User: The target is bacterial ferrous iron transport protein A: MRKRHRQRGHPEESAEDTLPLTALRVGEAGTVRELRLHDHTIAQKLLALGVVPGVRVKVVQRFPVYVLQIGFTQIAIDHHLAKAVRVEPDTET

The starting nanobody, numbered sequentially along its chain, is: QVQLQESGGGLVQAGGSLRLSCAASGSVVSSSRVTWYRQAPGKQREWVATMLPDGDKNYASSVEGRFTLSRDNAKNTVYLQMNSLKPEDTAVYYCNLALRGVNYWGQGTQVTVSS

Computed backbone of the complex, before any changes:
Amino acid sequence: MRKRHRQRGHPEESAEDTLPLTALRVGEAGTVRELRLHDHTIAQKLLALGVVPGVRVKVVQRFPVYVLQIGFTQIAIDHHLAKAVRVEPDTET
Amino acid sequence: QVQLQESGGGLVQAGGSLRLSCAASGSVVSSSRVTWYRQAPGKQREWVATMLPDGDKNYASSVEGRFTLSRDNAKNTVYLQMNSLKPEDTAVYYCNLALRGVNYWGQGTQVTVSS
């Protein structure tokens, strides 16, 4: 059930309420919405690993590096890369 | 059902400080992802900071070094200490609590920073 309400004074849940991957706990998933990058080298690394807008990622591990599940593949990225990735978290039904 | 009550907003001069509180109606803060977002008029809502159950804290680059998350498990409350406030920090601040994929929101608290 959609938790967000349309008639209340509470904020409408927006399609763009995002967090960095580093703000998800193990077992949480979300859809990539944006790469927050000033450094194109970081952007190239993420693109090469398949971390692009529209892709669903699940956090498998946070330490010593982030391990992400993307489809049937797992990839490892460090904290700096993970922080640049903004996701819309999945909602439970 | 979890209810959130935000407080601590107000009017403050640039360089000042405020502490926001996000109080939950149950003993859920220690097991939830707690996030602060903010929204200025005419802008998209933006992520500010997140505290995870293990105590890990994440901050947006625009506030890192100035804002600090803390938690009081006995009071079921997360705090956002906002120091060195700037006019650009003016916004409605919202607390979000995510527990097993279910999101709960407070009504927001206004922070206004004058020059």
């Amino acid at each position: 059930m959609r938790k967000r309400h349309r008639q209340r004074g509470h904020p409408e849940e927006s399609a763009e309420d995002t967090l960095p991957l580093t703000a998800l706990r193990v077992g949480e998933a979300g859809t990539v919405r944006e790469l927050r990058l000033h450094d194109h080298t970081i952007a190239q690394k993420l693109l090469a690993l398949g971390v692009v807008p529209g892709v669903r990622v699940k956090v498998v591990q946070r330490f010593p590096v982030y391990v992400l599940q993307i489809g049937f593949t797992q990839i490892a990225i460090d904290h700096h890369l993970a922080k640049a990735v903004r996701v819309e978290p999945d909602t439970e039904t | 059902q979890v209810q959130l009550q935000e407080s601590g907003g107000g009017l403050v001069q640039a360089g000042g400080s405020l502490r926001l509180s996000c109080a939950a109606s149950g003993s859920v803060v220690s097991s939830s992802r707690v996030t602060w977002y903010r929204q200025a008029p005419g802008k998209q809502r933006e992520w500010v900071a997140t505290m995870l159950p293990d105590g890990d804290k994440n901050y947006a680059s625009s506030v890192e070094g100035r804002f600090t998350l803390s938690r009081d498990n006995a009071k079921n409350t997360v705090y956002l200490q906002m120091n060195s406030l700037k006019p650009e920090d003016t916004a409605v601040y919202y607390c979000n609590l995510a527990l097993r994929g279910v999101n709960y929101w407070g009504q927001g608290t206004q922070v206004t920073v004058s020059s």

Model: All structures and effects on binding here are computed, not measured, and reflect how a structure prediction model judges the interface.

User: What does R33P+D56R+G101F+Y104L do? In the binder, Arg33 (CDR1) rests on the target's Leu19 and forms a salt bridge with its Glu28, while Asp56 (CDR2) pairs with its Arg62. In CDR3, Gly101 hydrogen-bonds backbone to backbone with target Glu92, and Tyr104 has no lasting contact.

Model: This mutant is expected to be a much weaker binder and has no reliable pose, so the start remains the working design. Losing two salt bridges and putting a positive charge near target Arg62 could both hurt, but the replacements cannot be judged separately.

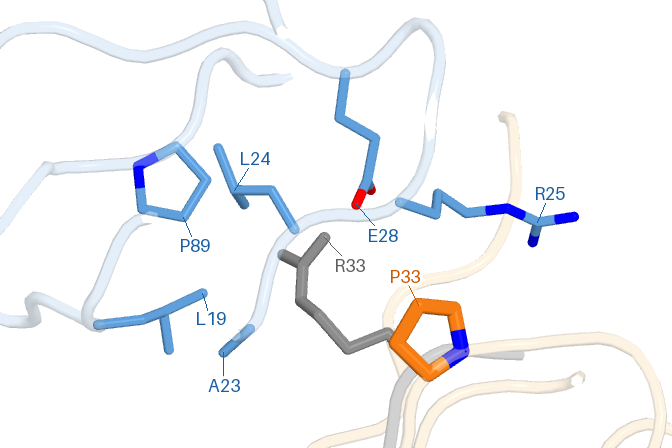
R33P on the earlier pose near target Leu19 and Glu28, with the old side chain gray, the new one orange and target residues blue. Dashes in these pictures mark polar contacts in a single prediction; the text goes by what most predictions agree on, which may be fewer bonds.

User: What about T50M+G101V? Thr50 in CDR2 lies against target Ala23, and Gly101 has its backbone bond to target Glu92.

Model: The pair is predicted to be deleterious and is dropped. The nanobody docks differently, with Met50 on target Leu19 and Val101 just grazing target Arg25. The original arrangement may have no room for one of these larger side chains.

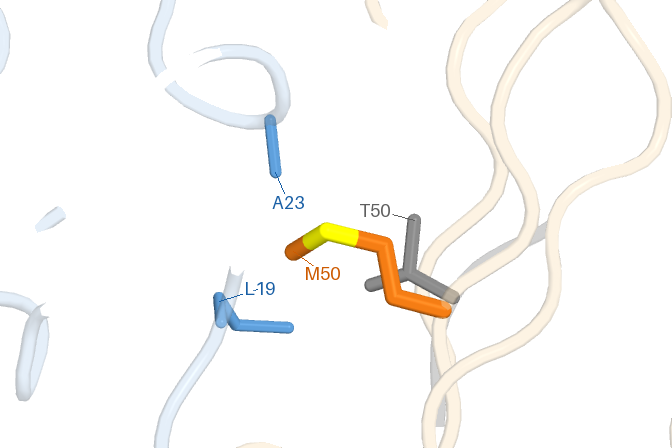
T50M near target Leu19 and Ala23, with the old binder overlaid on the new pose.

User: And R33A, at the arginine touching the target's Leu19 and Glu28?

Model: Alone, it is predicted to be strongly deleterious, leaving no dependable pose. Arginine offers a long hydrocarbon stem for the leucine and a positive tip for the glutamate. Alanine offers neither, which probably explains the loss.

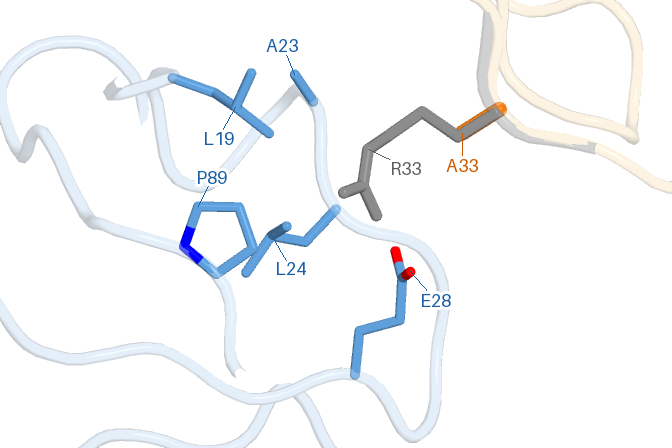
R33A on the earlier pose, near target Leu19 and Glu28.

User: How does N58T+G101I fare? Asn58 in CDR2 touches target Thr22 and hydrogen-bonds to its side chain and backbone. Gly101 bonds to target Glu92.

Model: It is expected to be a stronger binder and becomes the working design. Thr58 keeps one hydrogen bond to target Thr22 and also touches Ala23. Ile101 keeps its backbone bond while nestling against target Thr91 and Glu92.

Around target Arg25, the backbones of binder Ala98 and Arg100 gain hydrogen bonds, Ser31 loses one, and Arg33 comes close despite the like charge. Binder Leu52 leaves target Leu24. Added packing and a firmer CDR3 may explain the gain, though neither replacement can take sole credit.

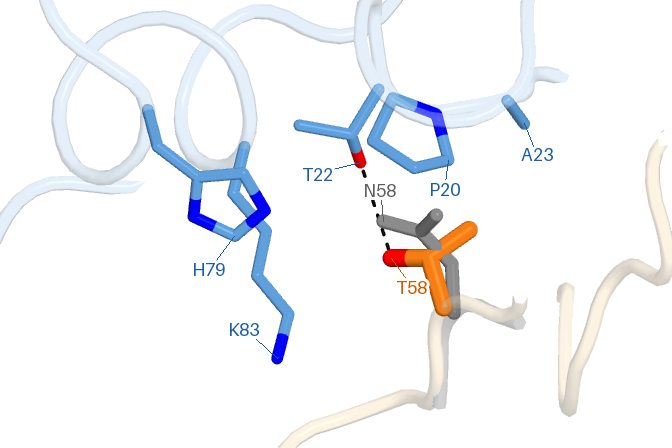
N58T beside target Thr22 and Ala23.

User: What happens with R33P+I101L? Arg33 sits by the target's Leu19, Arg25 and Glu28, and Ile101 against its Thr91 and Glu92.

Model: A much weaker binder is expected, with no trustworthy pose. Proline, like alanine, cannot form the salt bridge to target Glu28. That may suffice as an explanation, so little can be said about Leu101.

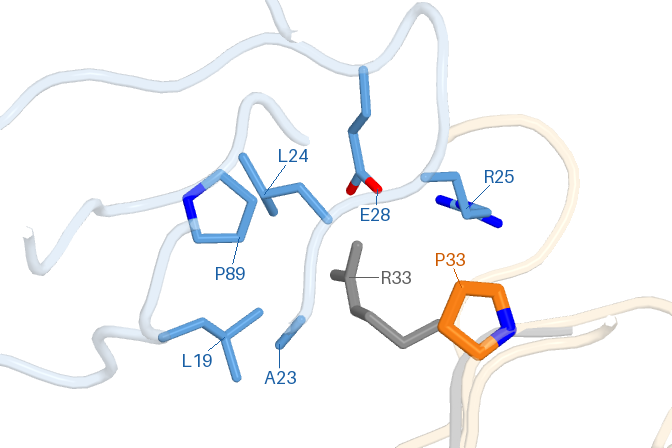
R33P on the earlier pose, near target Leu19, Arg25 and Glu28.

User: And Y59R+V102F? The backbone of Tyr59 in CDR2 hydrogen-bonds to target Lys83, and Val102 in CDR3 leans on target Glu92.

Model: The prediction is strongly deleterious, and the pose is uncertain. Arginine could in principle keep a backbone bond, so its charge or the bulk of phenylalanine may be the trouble.

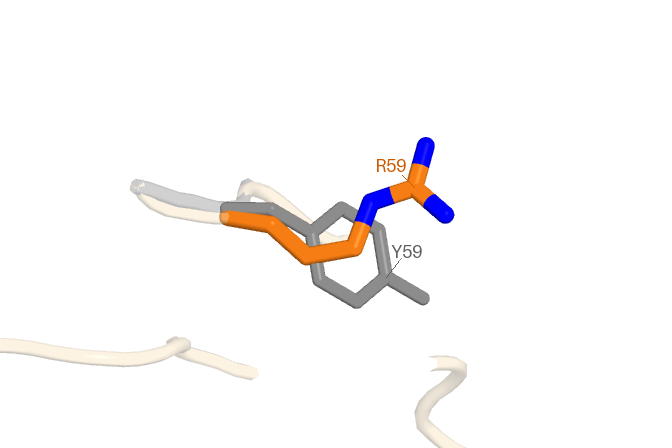
Y59R on the earlier pose, with no target residue close enough to draw.

User: What of T58Y+A98W+R100E+I101N? Thr58 meets the target's Thr22 and Ala23, the CDR3 backbone at Ala98 and Arg100 bonds to its Arg25, and Ile101 contacts its Thr91 and Glu92.

Model: This combination is expected to be a far weaker binder, and no clear pose emerges. Two large rings replace small residues at the interface, so crowding is plausible, although the charge reversal and the loss of isoleucine could also contribute.

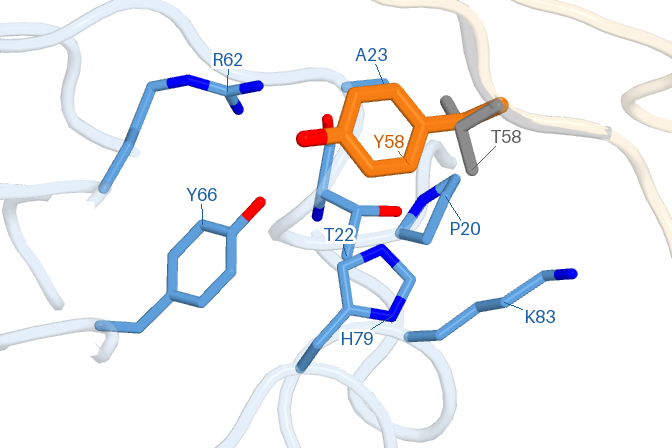
T58Y on the earlier pose, near target Thr22, Ala23 and Lys83.

User: How about T35V? Thr35 in CDR1 touches target Leu19.

Model: It is predicted to be strongly deleterious, with no reliable pose. The contacts don't explain this, since valine has nearly the same shape and should suit a leucine neighbour. Perhaps the threonine hydroxyl helps organize the nanobody's own binding face.

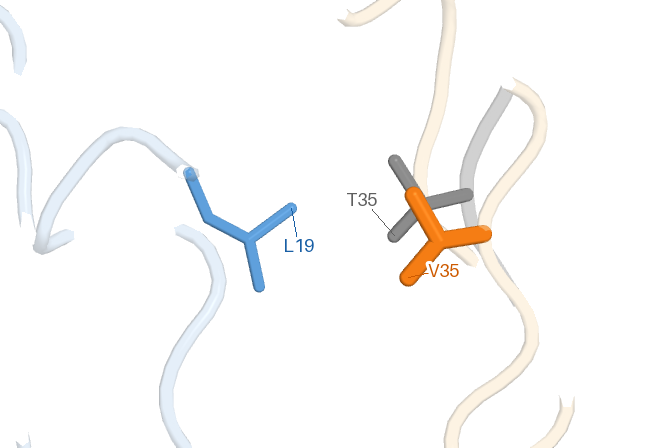
T35V beside target Leu19.

User: What does D56I+Y59R+L99W+R100N do? Asp56 pairs with target Arg62, and Tyr59 bonds to target Lys83. In CDR3, Leu99 brushes target Arg25 and Arg100 bonds to it.

Model: The mutant is expected to be a much weaker binder, without a credible pose. Isoleucine cannot keep the salt bridge, which is one possible cause. Y59R also recurs here, but again in company.

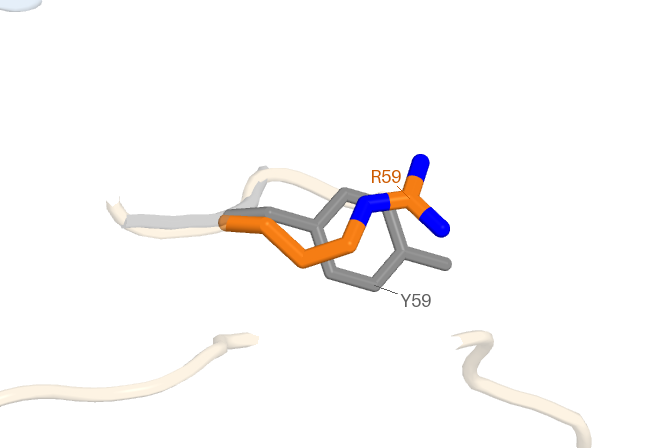
Y59R on the earlier pose, with no target residue within drawing range.

User: And R33Y+D56G+A98L+L99S? Arg33 and Asp56 pair with the target's Glu28 and Arg62, while Ala98 bonds to its Arg25 and Leu99 grazes that residue.

Model: Together they are predicted to be highly deleterious, and the binder cannot be placed with confidence. Both salt bridges lose their binder partner, a likely cost whatever the CDR3 replacements do.

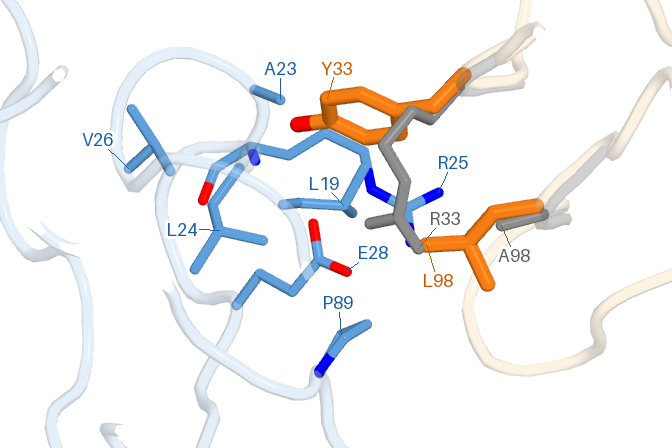
R33Y and A98L on the earlier pose, near target Leu19, Arg25 and Glu28.

User: What about R33Y+L52F? Arg33 contacts the target's Leu19 and Glu28, and Leu52 in CDR2 lies against its Ala23 and Arg25.

Model: Expect a far weaker binder, with an unresolved pose. Tyrosine could supply packing but not a positive charge for target Glu28, and phenylalanine may crowd the neighbouring surface.

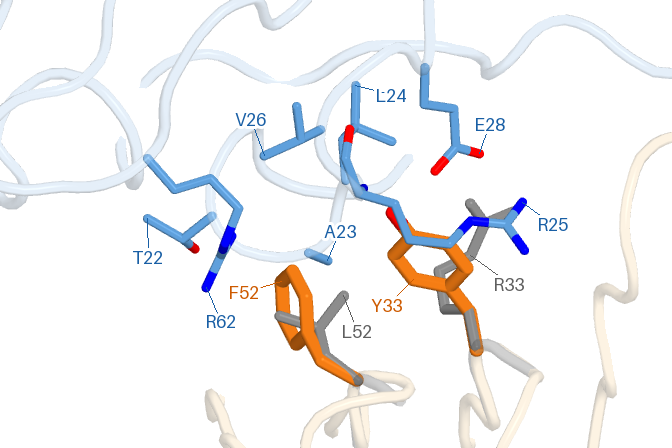
R33Y and L52F on the earlier pose, near target Ala23, Arg25 and Glu28.

User: How does R33K+D56N+L99N+I101N fare? The old residues contact the target's Glu28, Arg62, Arg25 and Glu92, respectively.

Model: It is predicted to be strongly deleterious, with no dependable pose. Lysine keeps the charge at position 33 but lacks arginine's broad hydrogen-bonding tip. However, Asn56 loses a charge and two hydrophobic CDR3 residues turn polar, so lysine itself may not be responsible.

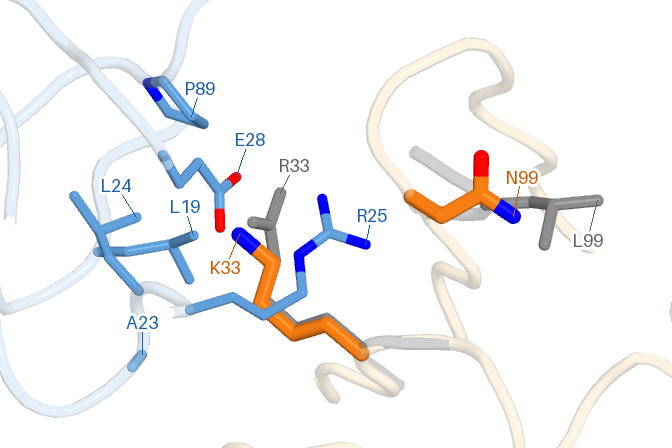
R33K and L99N on the earlier pose, near target Leu19, Arg25 and Glu28.

User: And K57I+T58N+I101G+N103S? Lys57 in CDR2 has no persistent contact, Thr58 and Ile101 meet the target's Thr22 and Glu92, and Asn103 in CDR3 skims its Thr91.

Model: A much weaker binder is expected, and the pose is unreliable. Positions 58 and 101 revert to their starting residues, presumably giving up the earlier gain. What the other two replacements add is unclear.

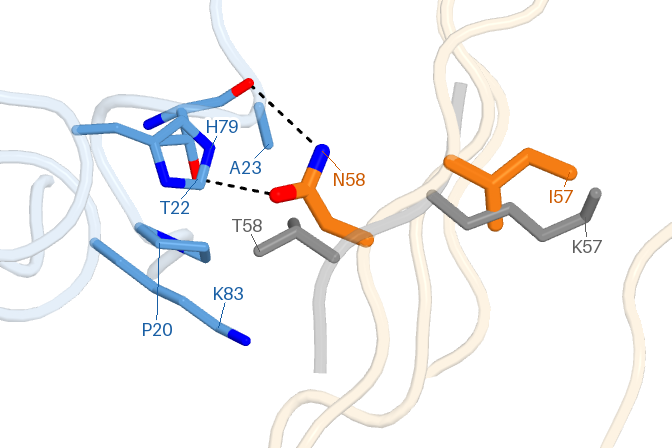
T58N and K57I, with target Thr22, Ala23 and Lys83.

User: What happens with Y59F+A98G? Tyr59 and Ala98 use their backbones to bond to the target's Lys83 and Arg25, respectively.

Model: This pair is predicted to be severely deleterious, leaving the pose in doubt. Both backbone bonds remain chemically possible, so the contacts offer no explanation. Glycine might loosen CDR3, or the tyrosine hydroxyl might support the binder's fold.

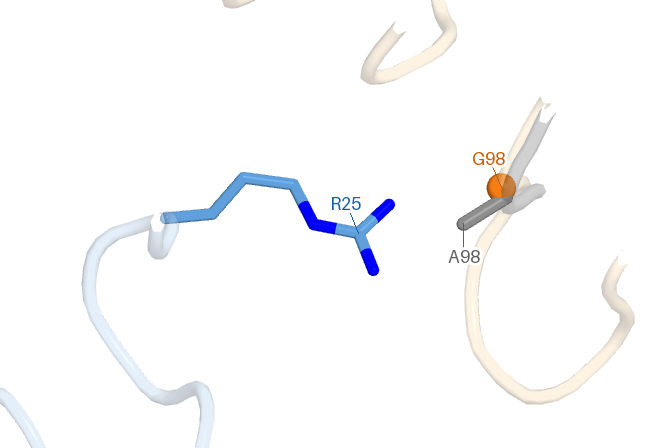
A98G on the earlier pose, beside target Arg25.

User: What of T58Q+R100K+V102R+N103S? Thr58 meets the target's Thr22 and Ala23, Arg100 bonds to its Arg25, Val102 leans on its Glu92, and Asn103 skims its Thr91.

Model: The set is predicted to be beneficial and becomes the working design. Gln58 hydrogen-bonds to both the side chain and backbone of target Thr22 while still touching Ala23. Lys100 keeps the bond to target Arg25, Arg102 rests on target Thr93, and Ser103 adds a backbone bond to target Glu92.

Binder Asp54 also gains a salt bridge with target Arg62, while Thr35, Leu52 and Tyr59 lose their contacts with the target's Leu19, Arg25 and Lys83, respectively. The new polar bonds probably outweigh those losses, though no single replacement can be credited.

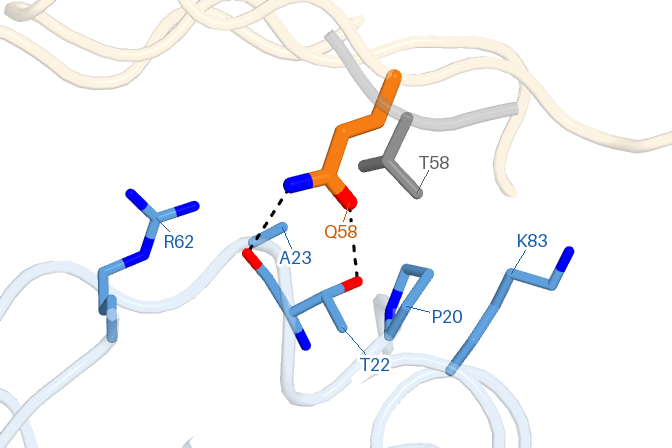
T58Q near target Thr22, Ala23 and Arg62.

User: And I101G? Ile101 has its backbone bond to target Glu92.

Model: The mutant is expected to be a weaker binder and is set aside. That bond survives, but binder Asp54 loses its salt bridge with target Arg62, and Arg33 moves from target Arg25 toward Ala23. Branched isoleucine may restrain CDR3 and steady the wider interface in a way flexible glycine cannot.

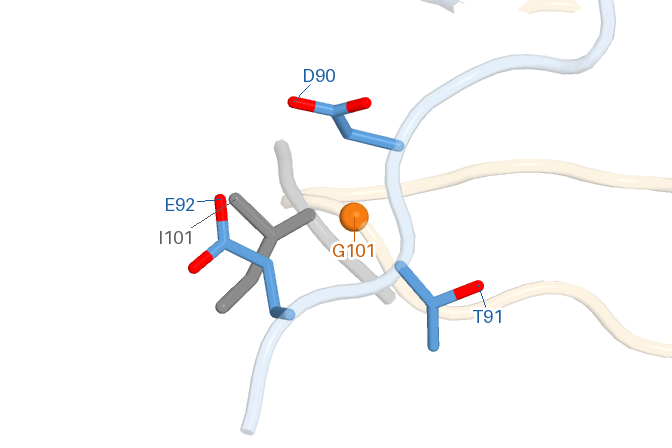
I101G beside target Asp90, Thr91 and Glu92.

User: How about L99Y? Leu99 only brushes target Arg25.

Model: It is predicted to be beneficial and joins the working design. Tyr99 is also only in glancing contact with that arginine, so the contacts don't account for the gain. The ring may help support the shape of CDR3.

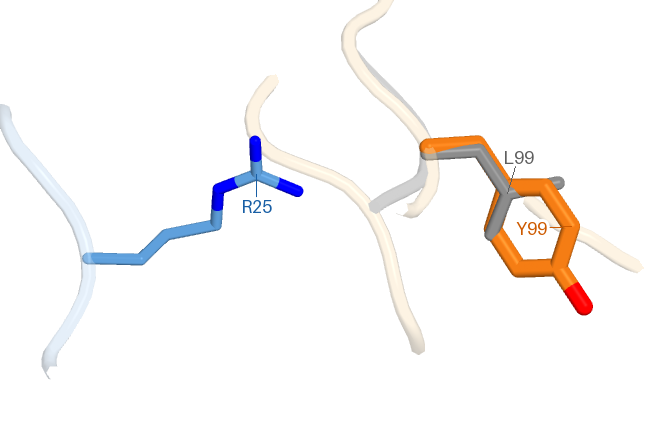
L99Y beside target Arg25.

User: What does R102H+S103N do? Arg102 now lightly touches the target's Thr91, Glu92 and Thr93. Ser103 hydrogen-bonds to its Thr91 and to the backbone of its Glu92.

Model: A weaker binder is expected, so the working design stays. The pose shifts, and His102 bonds to target Glu92, but Asn103 loses both of serine's bonds and merely grazes target Asp90. Binder Leu52 regains target Arg25, while Gln58 loses its bond to the backbone of target Thr22. Small serine may fit the target's tail better, although the histidine could also cause the shift.

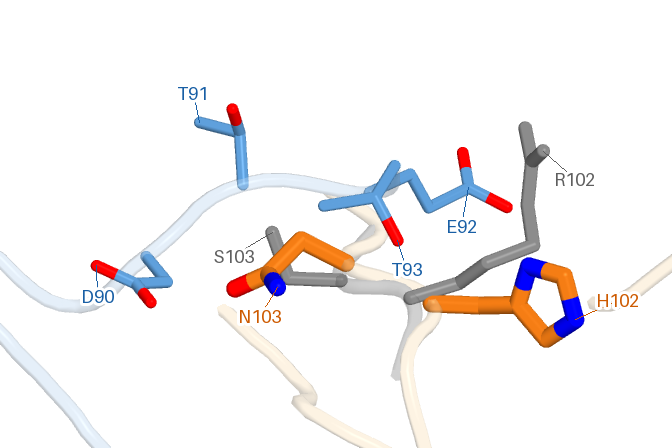
R102H and S103N beside target Asp90, Thr91, Glu92 and Thr93.

User: Which design comes out best overall?

Model: The one carrying N58Q+L99Y+R100K+G101I+V102R+N103S, which has a confidently modelled interface and is expected to be a much stronger binder than the start: QVQLQESGGGLVQAGGSLRLSCAASGSVVSSSRVTWYRQAPGKQREWVATMLPDGDKQYASSVEGRFTLSRDNAKNTVYLQMNSLKPEDTAVYYCNLAYKIRSYWGQGTQVTVSS

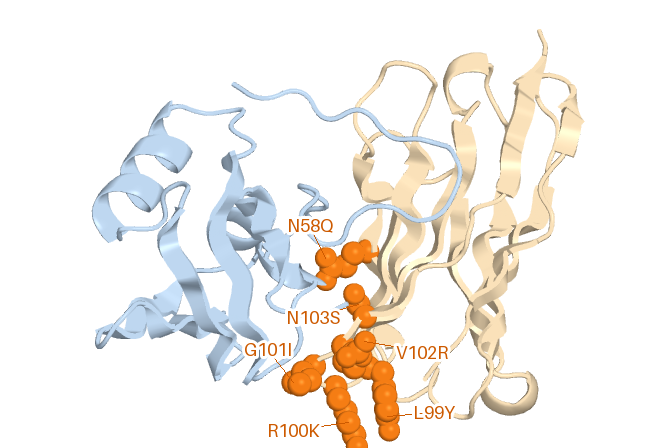
The final complex, with the target pale blue, the binder pale orange and side chains that differ from the start as orange spheres.

User: What does this target want from a binder?

Model: The predictions favor arginine at binder position 33, spanning the target's Leu19 and Glu28. Acidic Asp54 and Asp56 complement target Arg62, and Gln58 supplies hydrogen bonds to target Thr22. Binder Trp47 covers the target's Leu19 and Pro20, while Thr50 and Leu52 cover its Ala23. The framework's Tyr37, Arg45 and Trp105 gather around target Asp17, though their importance is untested.

CDR3 works largely through its backbone, with positions 98 and 100 bonding to target Arg25, and 101 and 103 to target Glu92. Here the predictions favor tyrosine over leucine at 99, isoleucine over glycine at 101 and, less certainly, a small serine at 103.

They argue most directly against shortening Arg33 to alanine or swapping Thr35 for valine. Removing the charge at 56, replacing Tyr59 or Ala98, and adding bulk at 50 or 52 also look risky, but that evidence comes only from combined replacements.